Designing a minibinder for intercellular adhesion protein R

The target is intercellular adhesion protein R from Vibrionaceae, and the sequence used may cover only one domain of it.

Target sequence: MASHHSQRKAQKRQQILSAAVELFSKQGYGISMDAIALHANVSKQTVYAHFSSKDQLFETCIIEKCVSAGLEMDLEHESRDAHVVLREYGWLFQTMLLGEEAKNTFQNTVRQSDTHPEIARIFLEQGPVRNIERVSSYLKKLVEKGDLPLCEDTVDAAMQLLLMLHGRAVYWAMLGFDAGEDEKTRRNYVYSCVDLFLRGYGYPAERL

Its site includes the helical residues Asp34, Lys44, Gln45, Tyr48, Ala49 and Lys54, with Gly30, Ser32, Ser52 and Ser53 in loops. A stretch farther along the chain, Asp114 to Glu118, completes it.

The binder has 80 residues and meets the target with two helices.

Starting binder sequence: MLSKREKQLRAQLKQVKQDLAEDKHAYESFMKEYEEADPSELDEEDREEMEQVVENTKENLEKSQKRLKEVLKKLKEEQQ

Modelled complex:
Amino acid sequence: MASHHSQRKAQKRQQILSAAVELFSKQGYGISMDAIALHANVSKQTVYAHFSSKDQLFETCIIEKCVSAGLEMDLEHESRDAHVVLREYGWLFQTMLLGEEAKNTFQNTVRQSDTHPEIARIFLEQGPVRNIERVSSYLKKLVEKGDLPLCEDTVDAAMQLLLMLHGRAVYWAMLGFDAGEDEKTRRNYVYSCVDLFLRGYGYPAERL
Amino acid sequence: MLSKREKQLRAQLKQVKQDLAEDKHAYESFMKEYEEADPSELDEEDREEMEQVVENTKENLEKSQKRLKEVLKKLKEEQQ
């Protein structure tokens, strides 16, 4: 039998994370560790035993959002054609950004960046910067293979792709509006972004 | 007339003072609980958890104190 203690400890950690994601999304960073403990149905001591600070808890919530969205896919060992890989990644990325919790967290971070510059830094480092680094690392492998002959700065290229993938869907959503696009329309947009990006950096046209 | 930068720093100062008060209360509460606990009545897991909580809350308090210093320094510089 697996250790019941280890399973219960992992369950408590997940209860705390789930409560924190919901509360940070709905109320912003200003919530207390007491409120998180109450919502998670655990003691304050239990929360502090698992997470040393509200900053660490917030950071973990951001990382876990990317993981649950599938954005930690193993790009390092990916062997499929780049257009297949980037279309799949781009779809997962846009879909994650449209999630209610991700949208609310971004909006709250922007609103609170003047009073809580440290949470803005955490969001930036564990969200956008981490995503750019992962995509940049993948693009570097494509450059080394000769698949992107016109690409000289993979960090800039990664940033270009990720920003373009937002589209109306995400841009309107950040302002509180629904662009009204069905899934087919959003998917077509994501795919057109990837195709444009790859053509722009010289990816072989016969593989698109 | 206060600049936008000074207004931002004053808002940060207010928030840091609130965080500091909460972090100090948490540390003092858990430290008191740990000091008052009977060592012979704690199993190893309970003792380790209490020690971890005291250390975690102490680290939080130290970070808040450092943040207060930083905000006060920036305010002094902005007012020159």

All structures here are predicted, and every verdict on binding is calculated from them rather than measured. Each mutant alters the running best binder, initially this starting design, and is compared with it.

Phe30, on the binder's first helix, rests against the target's Lys44, Gln45 and Tyr48. Is Phe30Tyr predicted to make the binder less sticky? Yes, less sticky, so the starting design stays. Tyrosine hydrogen-bonds to the backbone of Gln45 and still meets Tyr48, but no longer packs against Lys44. The added hydroxyl may suit this spot poorly despite finding a partner.

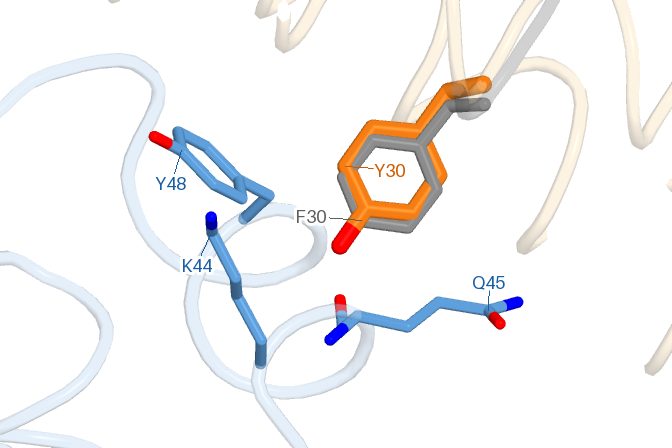
Phe30Tyr beside the target's Lys44, Gln45 and Tyr48, with the old side chain gray, the new one orange and target residues blue. These views use one predicted model apiece and draw its polar contacts as dashes; only those that persist from model to model count as bonds in the text.

Also on the first helix, Gln8 lies against the target's Asp114, and Ala11 grazes its Thr115. Do Gln8Ile and Ala11Gly together hurt predicted binding? No, they help, and both enter the running best. Each position keeps its former contact, while binder Glu45 stops packing against target His5. These contacts do not explain the gain, and neither mutation can be credited alone.

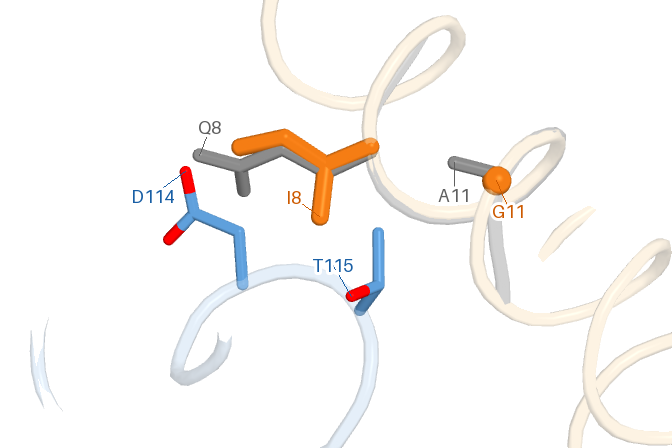
Gln8Ile and Ala11Gly near the target's Asp114 and Thr115.

In the running best, Asn60 on the second helix hydrogen-bonds to the backbone of target Ser52 and leans on Ser53. Is Asn60Gln a predicted gain, loss or neutral change? A large loss. Glutamine bonds to Ser53 instead of the Ser52 backbone. It offers the same amide on a side chain one carbon longer, so this loop seems to demand asparagine's shorter reach.

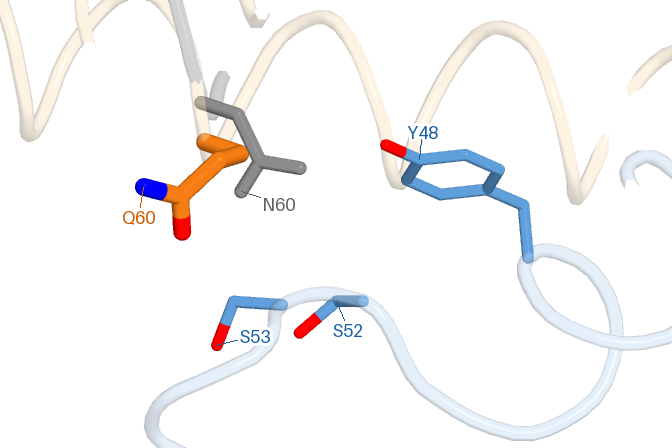
Asn60Gln with the target's Tyr48, Ser52 and Ser53.

Glu33, on the first helix, only brushes the target's Gln45. Does Glu33Leu favour binding or disfavour it? The prediction disfavours it. Leucine makes no lasting target contact. Elsewhere, binder Glu45 regains target His5 and binder Arg67 forms a salt bridge with target Asp55, but binder Asn60 loses its backbone hydrogen bond. The cost may therefore be indirect, arising from a shift in how the binder sits.

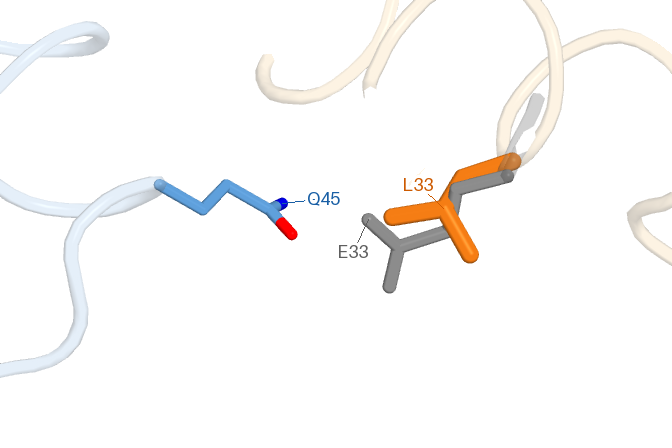
Glu33Leu near the target's Gln45.

Phe30 still packs against the target's Lys44, Gln45 and Tyr48. With Ile8 and Gly11 now in the binder, how does Phe30Tyr affect the bound state? The modelled complex is strongly destabilised. Tyrosine again bonds to the Gln45 backbone and gives up Lys44. Binder Glu45, Val53 and Arg67 pick up contacts, but Asn60 loses its bond to target Ser52. Accommodating the hydroxyl may disturb the wider interface.

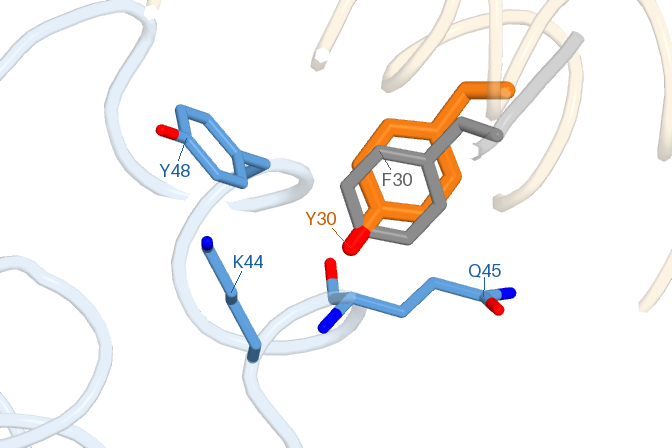
Phe30Tyr among the target's Lys44, Gln45 and Tyr48.

Histidine offers a smaller ring for that same place among target Lys44, Gln45 and Tyr48. Can I order Phe30His without worrying about losing binding? No, binding is expected to drop sharply. Histidine packs only against Tyr48, and binder Asn60 again loses its backbone bond, although binder Glu45 regains target His5. A polar ring seems a poor match for the hydrocarbon portions of these target side chains.

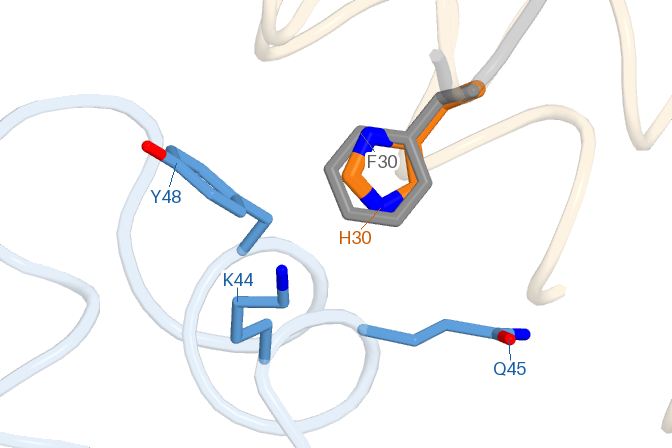
Phe30His with the target's Lys44, Gln45 and Tyr48.

Asn56, on the second helix, hydrogen-bonds to the backbone of target Tyr48 and sits against Ser52. Does Asn56Leu leave the binder less sticky in the prediction? Yes, it does. Leucine keeps the Ser52 contact but cannot make the hydrogen bond. Binder Glu49 also loses its bond to target Gln45, and binder Val53 leaves target Ala49. The branched side chain may unsettle this stretch of the interface.

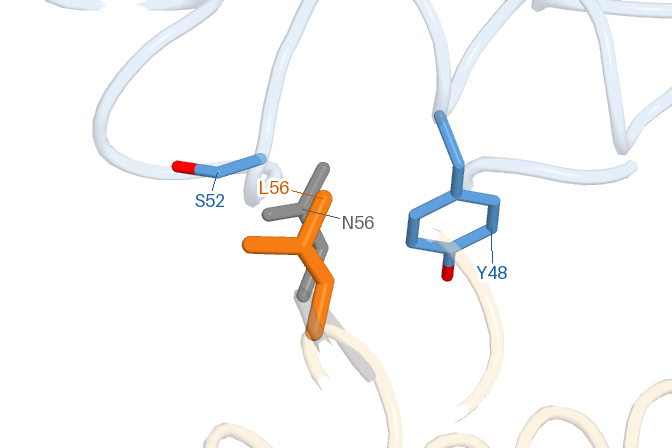
Asn56Leu beside the target's Tyr48 and Ser52.

Ala26 on the first helix lightly touches target Tyr48, and Met50 on the second lightly touches target Gln45. Do Ala26Trp and Met50Leu hurt binding? Yes, the pair is predicted to hurt it. Tryptophan reaches the target's Asp34 and Lys44, while leucine stays as marginal as methionine was. The bulky ring could be awkward between charged residues, but this mutant cannot separate the two mutations.

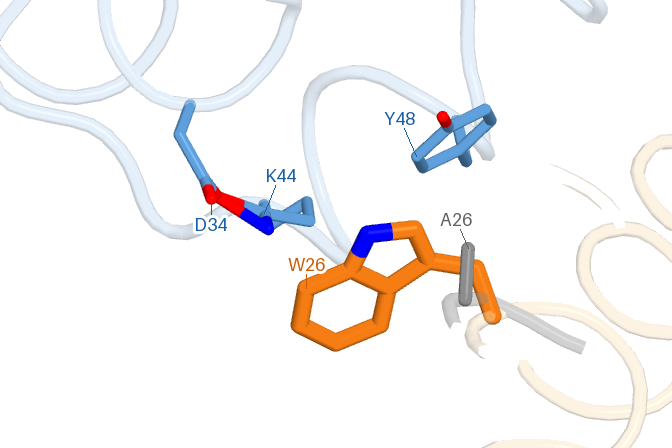
Ala26Trp with the target's Asp34, Lys44 and Tyr48.

Binder Glu49 hydrogen-bonds to target Gln45 and rests on target Ala49, while binder Asn56 contacts the Tyr48 backbone and Ser52. Would you label Glu49Ala with Asn56Leu a gain, a loss or neutral? A predicted loss. Neither replacement hydrogen-bonds to the target, and binder Val53 again leaves target Ala49. Binder Glu22 gains packing against target Ser32 and a salt bridge with Lys54, evidently without compensating. Since Asn56Leu already loses alone, the part played by Glu49Ala is unclear.

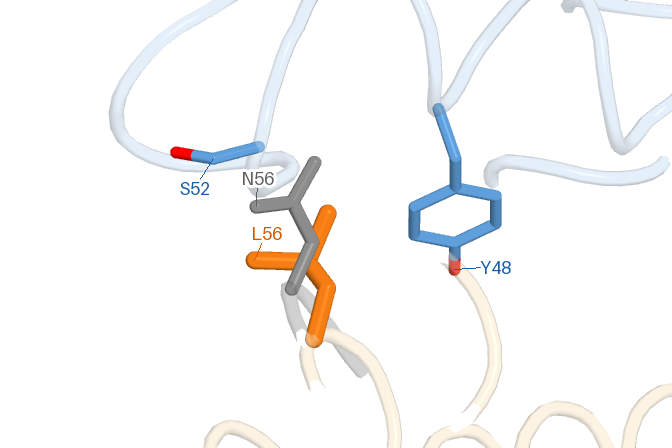
Asn56Leu near the target's Tyr48 and Ser52.

Asn56 thus remains, bonded to the backbone of target Tyr48 and touching Ser52. Does Asn56Tyr favour binding or disfavour it? The prediction favours it, and Tyr56 joins the running best. Like leucine, tyrosine packs against Ser52 without the backbone bond, so that bond is dispensable. Unlike leucine, it leaves the neighbouring contacts intact. Its broad, flat ring may lie better against the loop.

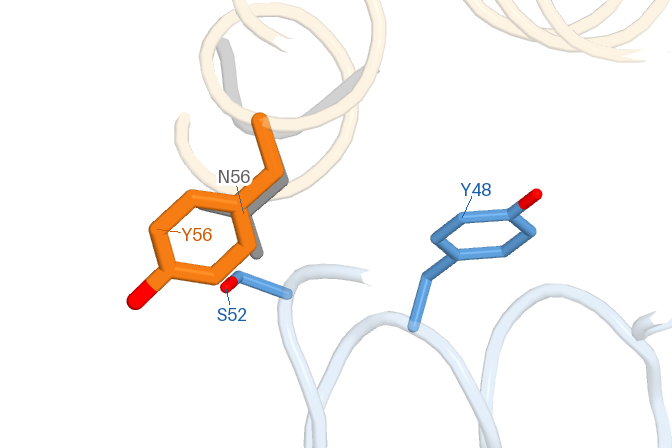
Asn56Tyr beside the target's Tyr48 and Ser52.

Glu22, on the first helix, makes only glancing contact with target Ser32. How would you characterise the impact of Glu22Leu on the bound state? It is predicted to be greatly destabilised. The mutant has no reliable modelled position on the target, so its contacts cannot supply a reason. Glutamate's charge may matter near target Lys54, which it reached in an earlier mutant, but that is speculation.

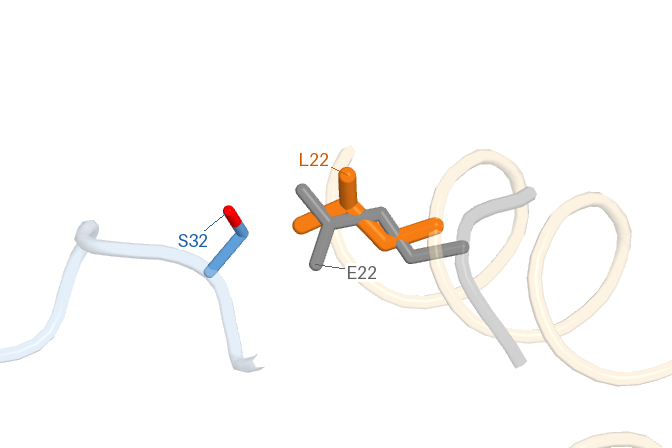
Glu22Leu near the target's Ser32.

Ala26 still just skims the target's Tyr48. Can I order Ala26Trp on its own without fear of losing binding? No, predicted binding falls. Tryptophan packs against target Asp34, Lys44 and Tyr48, and binder Glu45 regains target His5, so more contact need not mean a better design. Both mutants carrying this ring fare worse, suggesting that the position suits a small side chain.

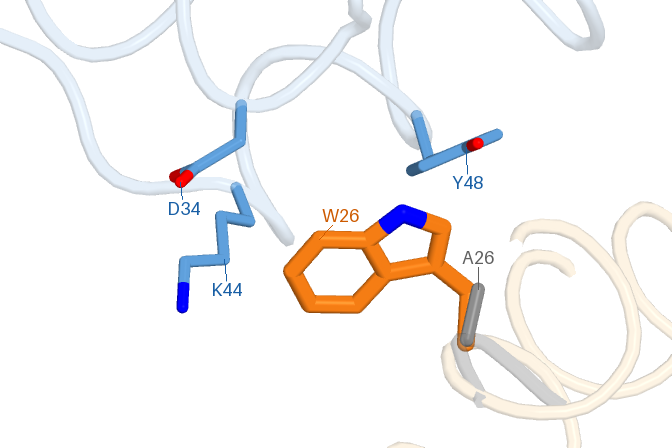
Ala26Trp among the target's Asp34, Lys44 and Tyr48.

Binder Glu33 brushes target Gln45, and binder Tyr56 lies against target Ser52. With Glu33His and Tyr56His, does the binder become less sticky? Yes, according to the prediction. Each histidine keeps its predecessor's contact, leaving no obvious explanation. The smaller ring at 56 might cover the loop less well, but the mutation at 33 could equally be responsible.

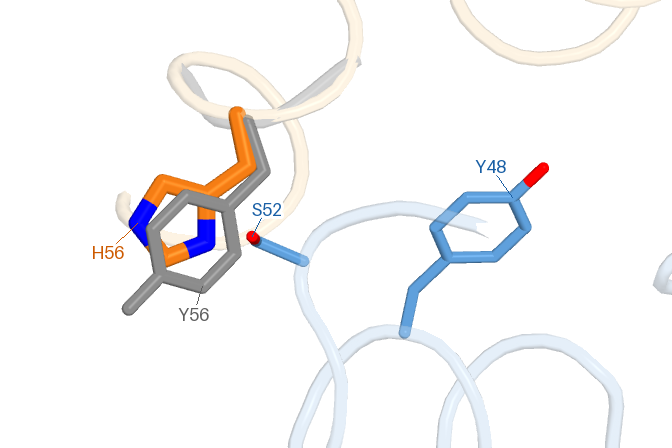
Tyr56His with the target's Tyr48 and Ser52.

His25, on the first helix, is only just in contact with target Lys44. Does His25Asp hurt binding? No, predicted binding is essentially unchanged, and the running best keeps histidine. Aspartate forms a salt bridge with Lys44 but also comes close to the target's negatively charged Asp34. Attraction and repulsion plausibly cancel.

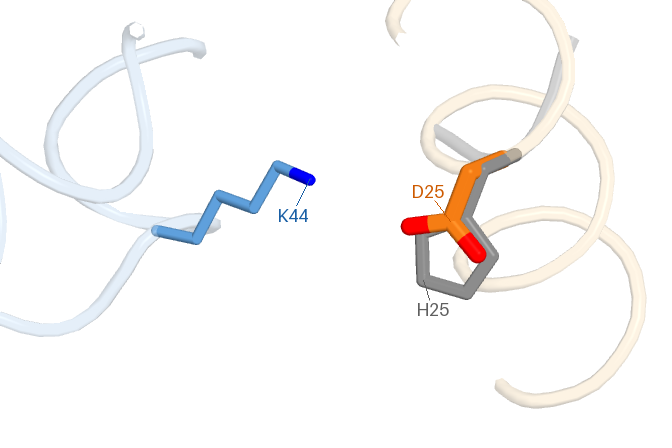
His25Asp beside the target's Lys44.

Lys73, on the second helix, has no consistent contact with the target. Is Lys73Ala a gain, a loss or neutral? Neutral in the prediction, and it is not carried forward. Alanine also stays clear of the target, which probably explains the indifference. A salt bridge appears between binder Arg67 and target Asp55 without evident benefit.

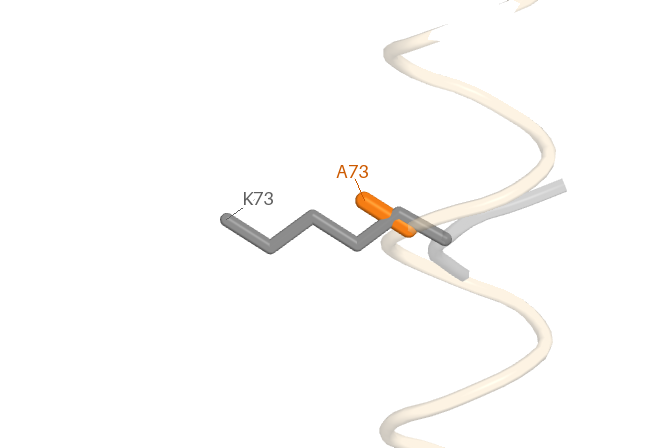
Lys73Ala, with no target residue close enough to be drawn.

On the first helix, Gln12 hydrogen-bonds to the backbone of target Asp114 and packs against Thr115 and Pro117, while Gln15 bonds to and rests on target His116. Do Gln12Asp and Gln15Glu favour binding or disfavour it? Together they are predicted to disfavour it. Asp12 retains only Thr115, Glu15 shifts its hydrogen bond to Thr115 while still touching His116, and binder Ile8 loses Asp114. Added negative charge may be unwelcome near the target's Asp114 and Glu118, and aspartate lacks glutamine's reach and amide donor. The blame cannot be divided between the mutations.

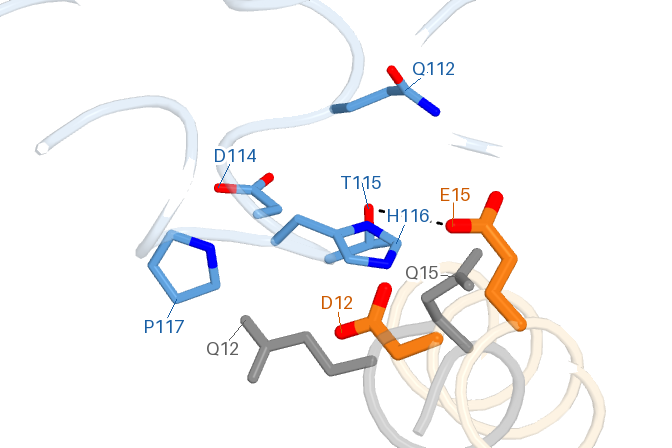
Gln12Asp and Gln15Glu with the target's Asp114, Thr115, His116 and Pro117.

Binder Phe30 continues to sit against target Lys44, Gln45 and Tyr48. What does Phe30Leu do to the bound state? It stabilises the modelled complex and becomes part of the running best. Leucine keeps the same packing partners. Binder His25 and Ser29 now hydrogen-bond to Lys44, and binder Val53 reaches Gln45, although binder Glu49 loses its bond there. Leucine is nonpolar, lacking the polar groups of tyrosine and histidine, and its smaller size may let its neighbours settle closer.

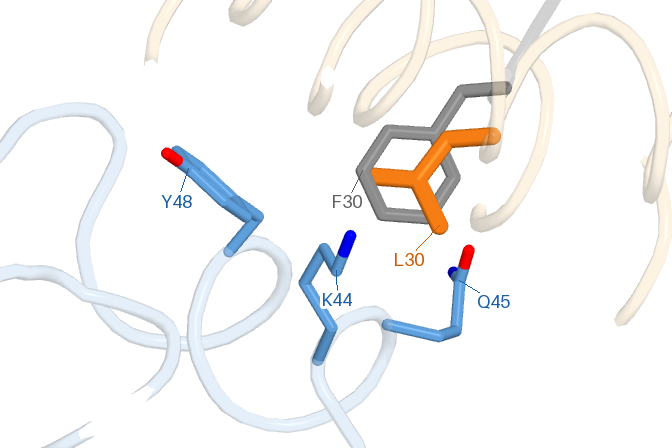
Phe30Leu against the target's Lys44, Gln45 and Tyr48.

The overall best design carries Gln8Ile, Ala11Gly, Phe30Leu and Asn56Tyr. It is predicted to bind far better than the starting design, with a confidently modelled interface.

Final binder sequence: MLSKREKILRGQLKQVKQDLAEDKHAYESLMKEYEEADPSELDEEDREEMEQVVEYTKENLEKSQKRLKEVLKKLKEEQQ

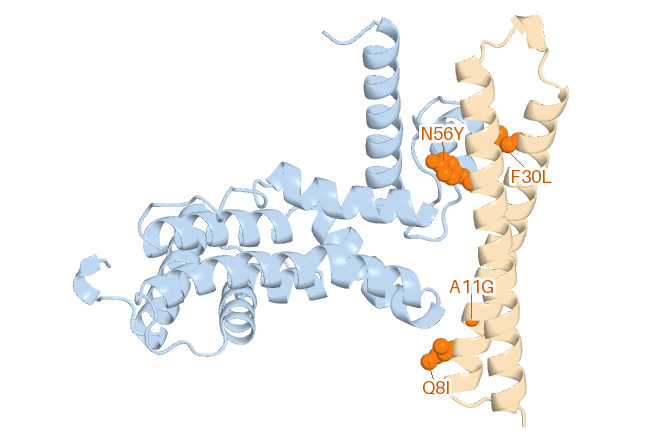
The whole final complex, with the target pale blue, the binder pale orange and side chains that differ from the start shown as orange spheres.

Against the target's Lys44, Gln45 and Tyr48, the predictions favour a compact nonpolar side chain at binder position 30, with leucine ahead of phenylalanine. A small Ala26, together with Val53 and Thr57, completes the binder's packing around Tyr48, while its His25 and Ser29 hydrogen-bond to Lys44. At the target's Ser52 and Ser53 loop, they favour tyrosine at binder position 56 and the short amide of Asn60. Along target Asp114 to Pro117, they favour neutral glutamines at binder positions 12 and 15, with Ile8 and Gly11 supported only as a pair.

The predictions argue against polar rings at binder position 30, tryptophan at 26, leucine at 56, a longer amide at 60, and acids at 12 and 15 together. They also favour keeping the binder's Glu22 and Glu33 over leucine, even though these glutamates hardly contact the target.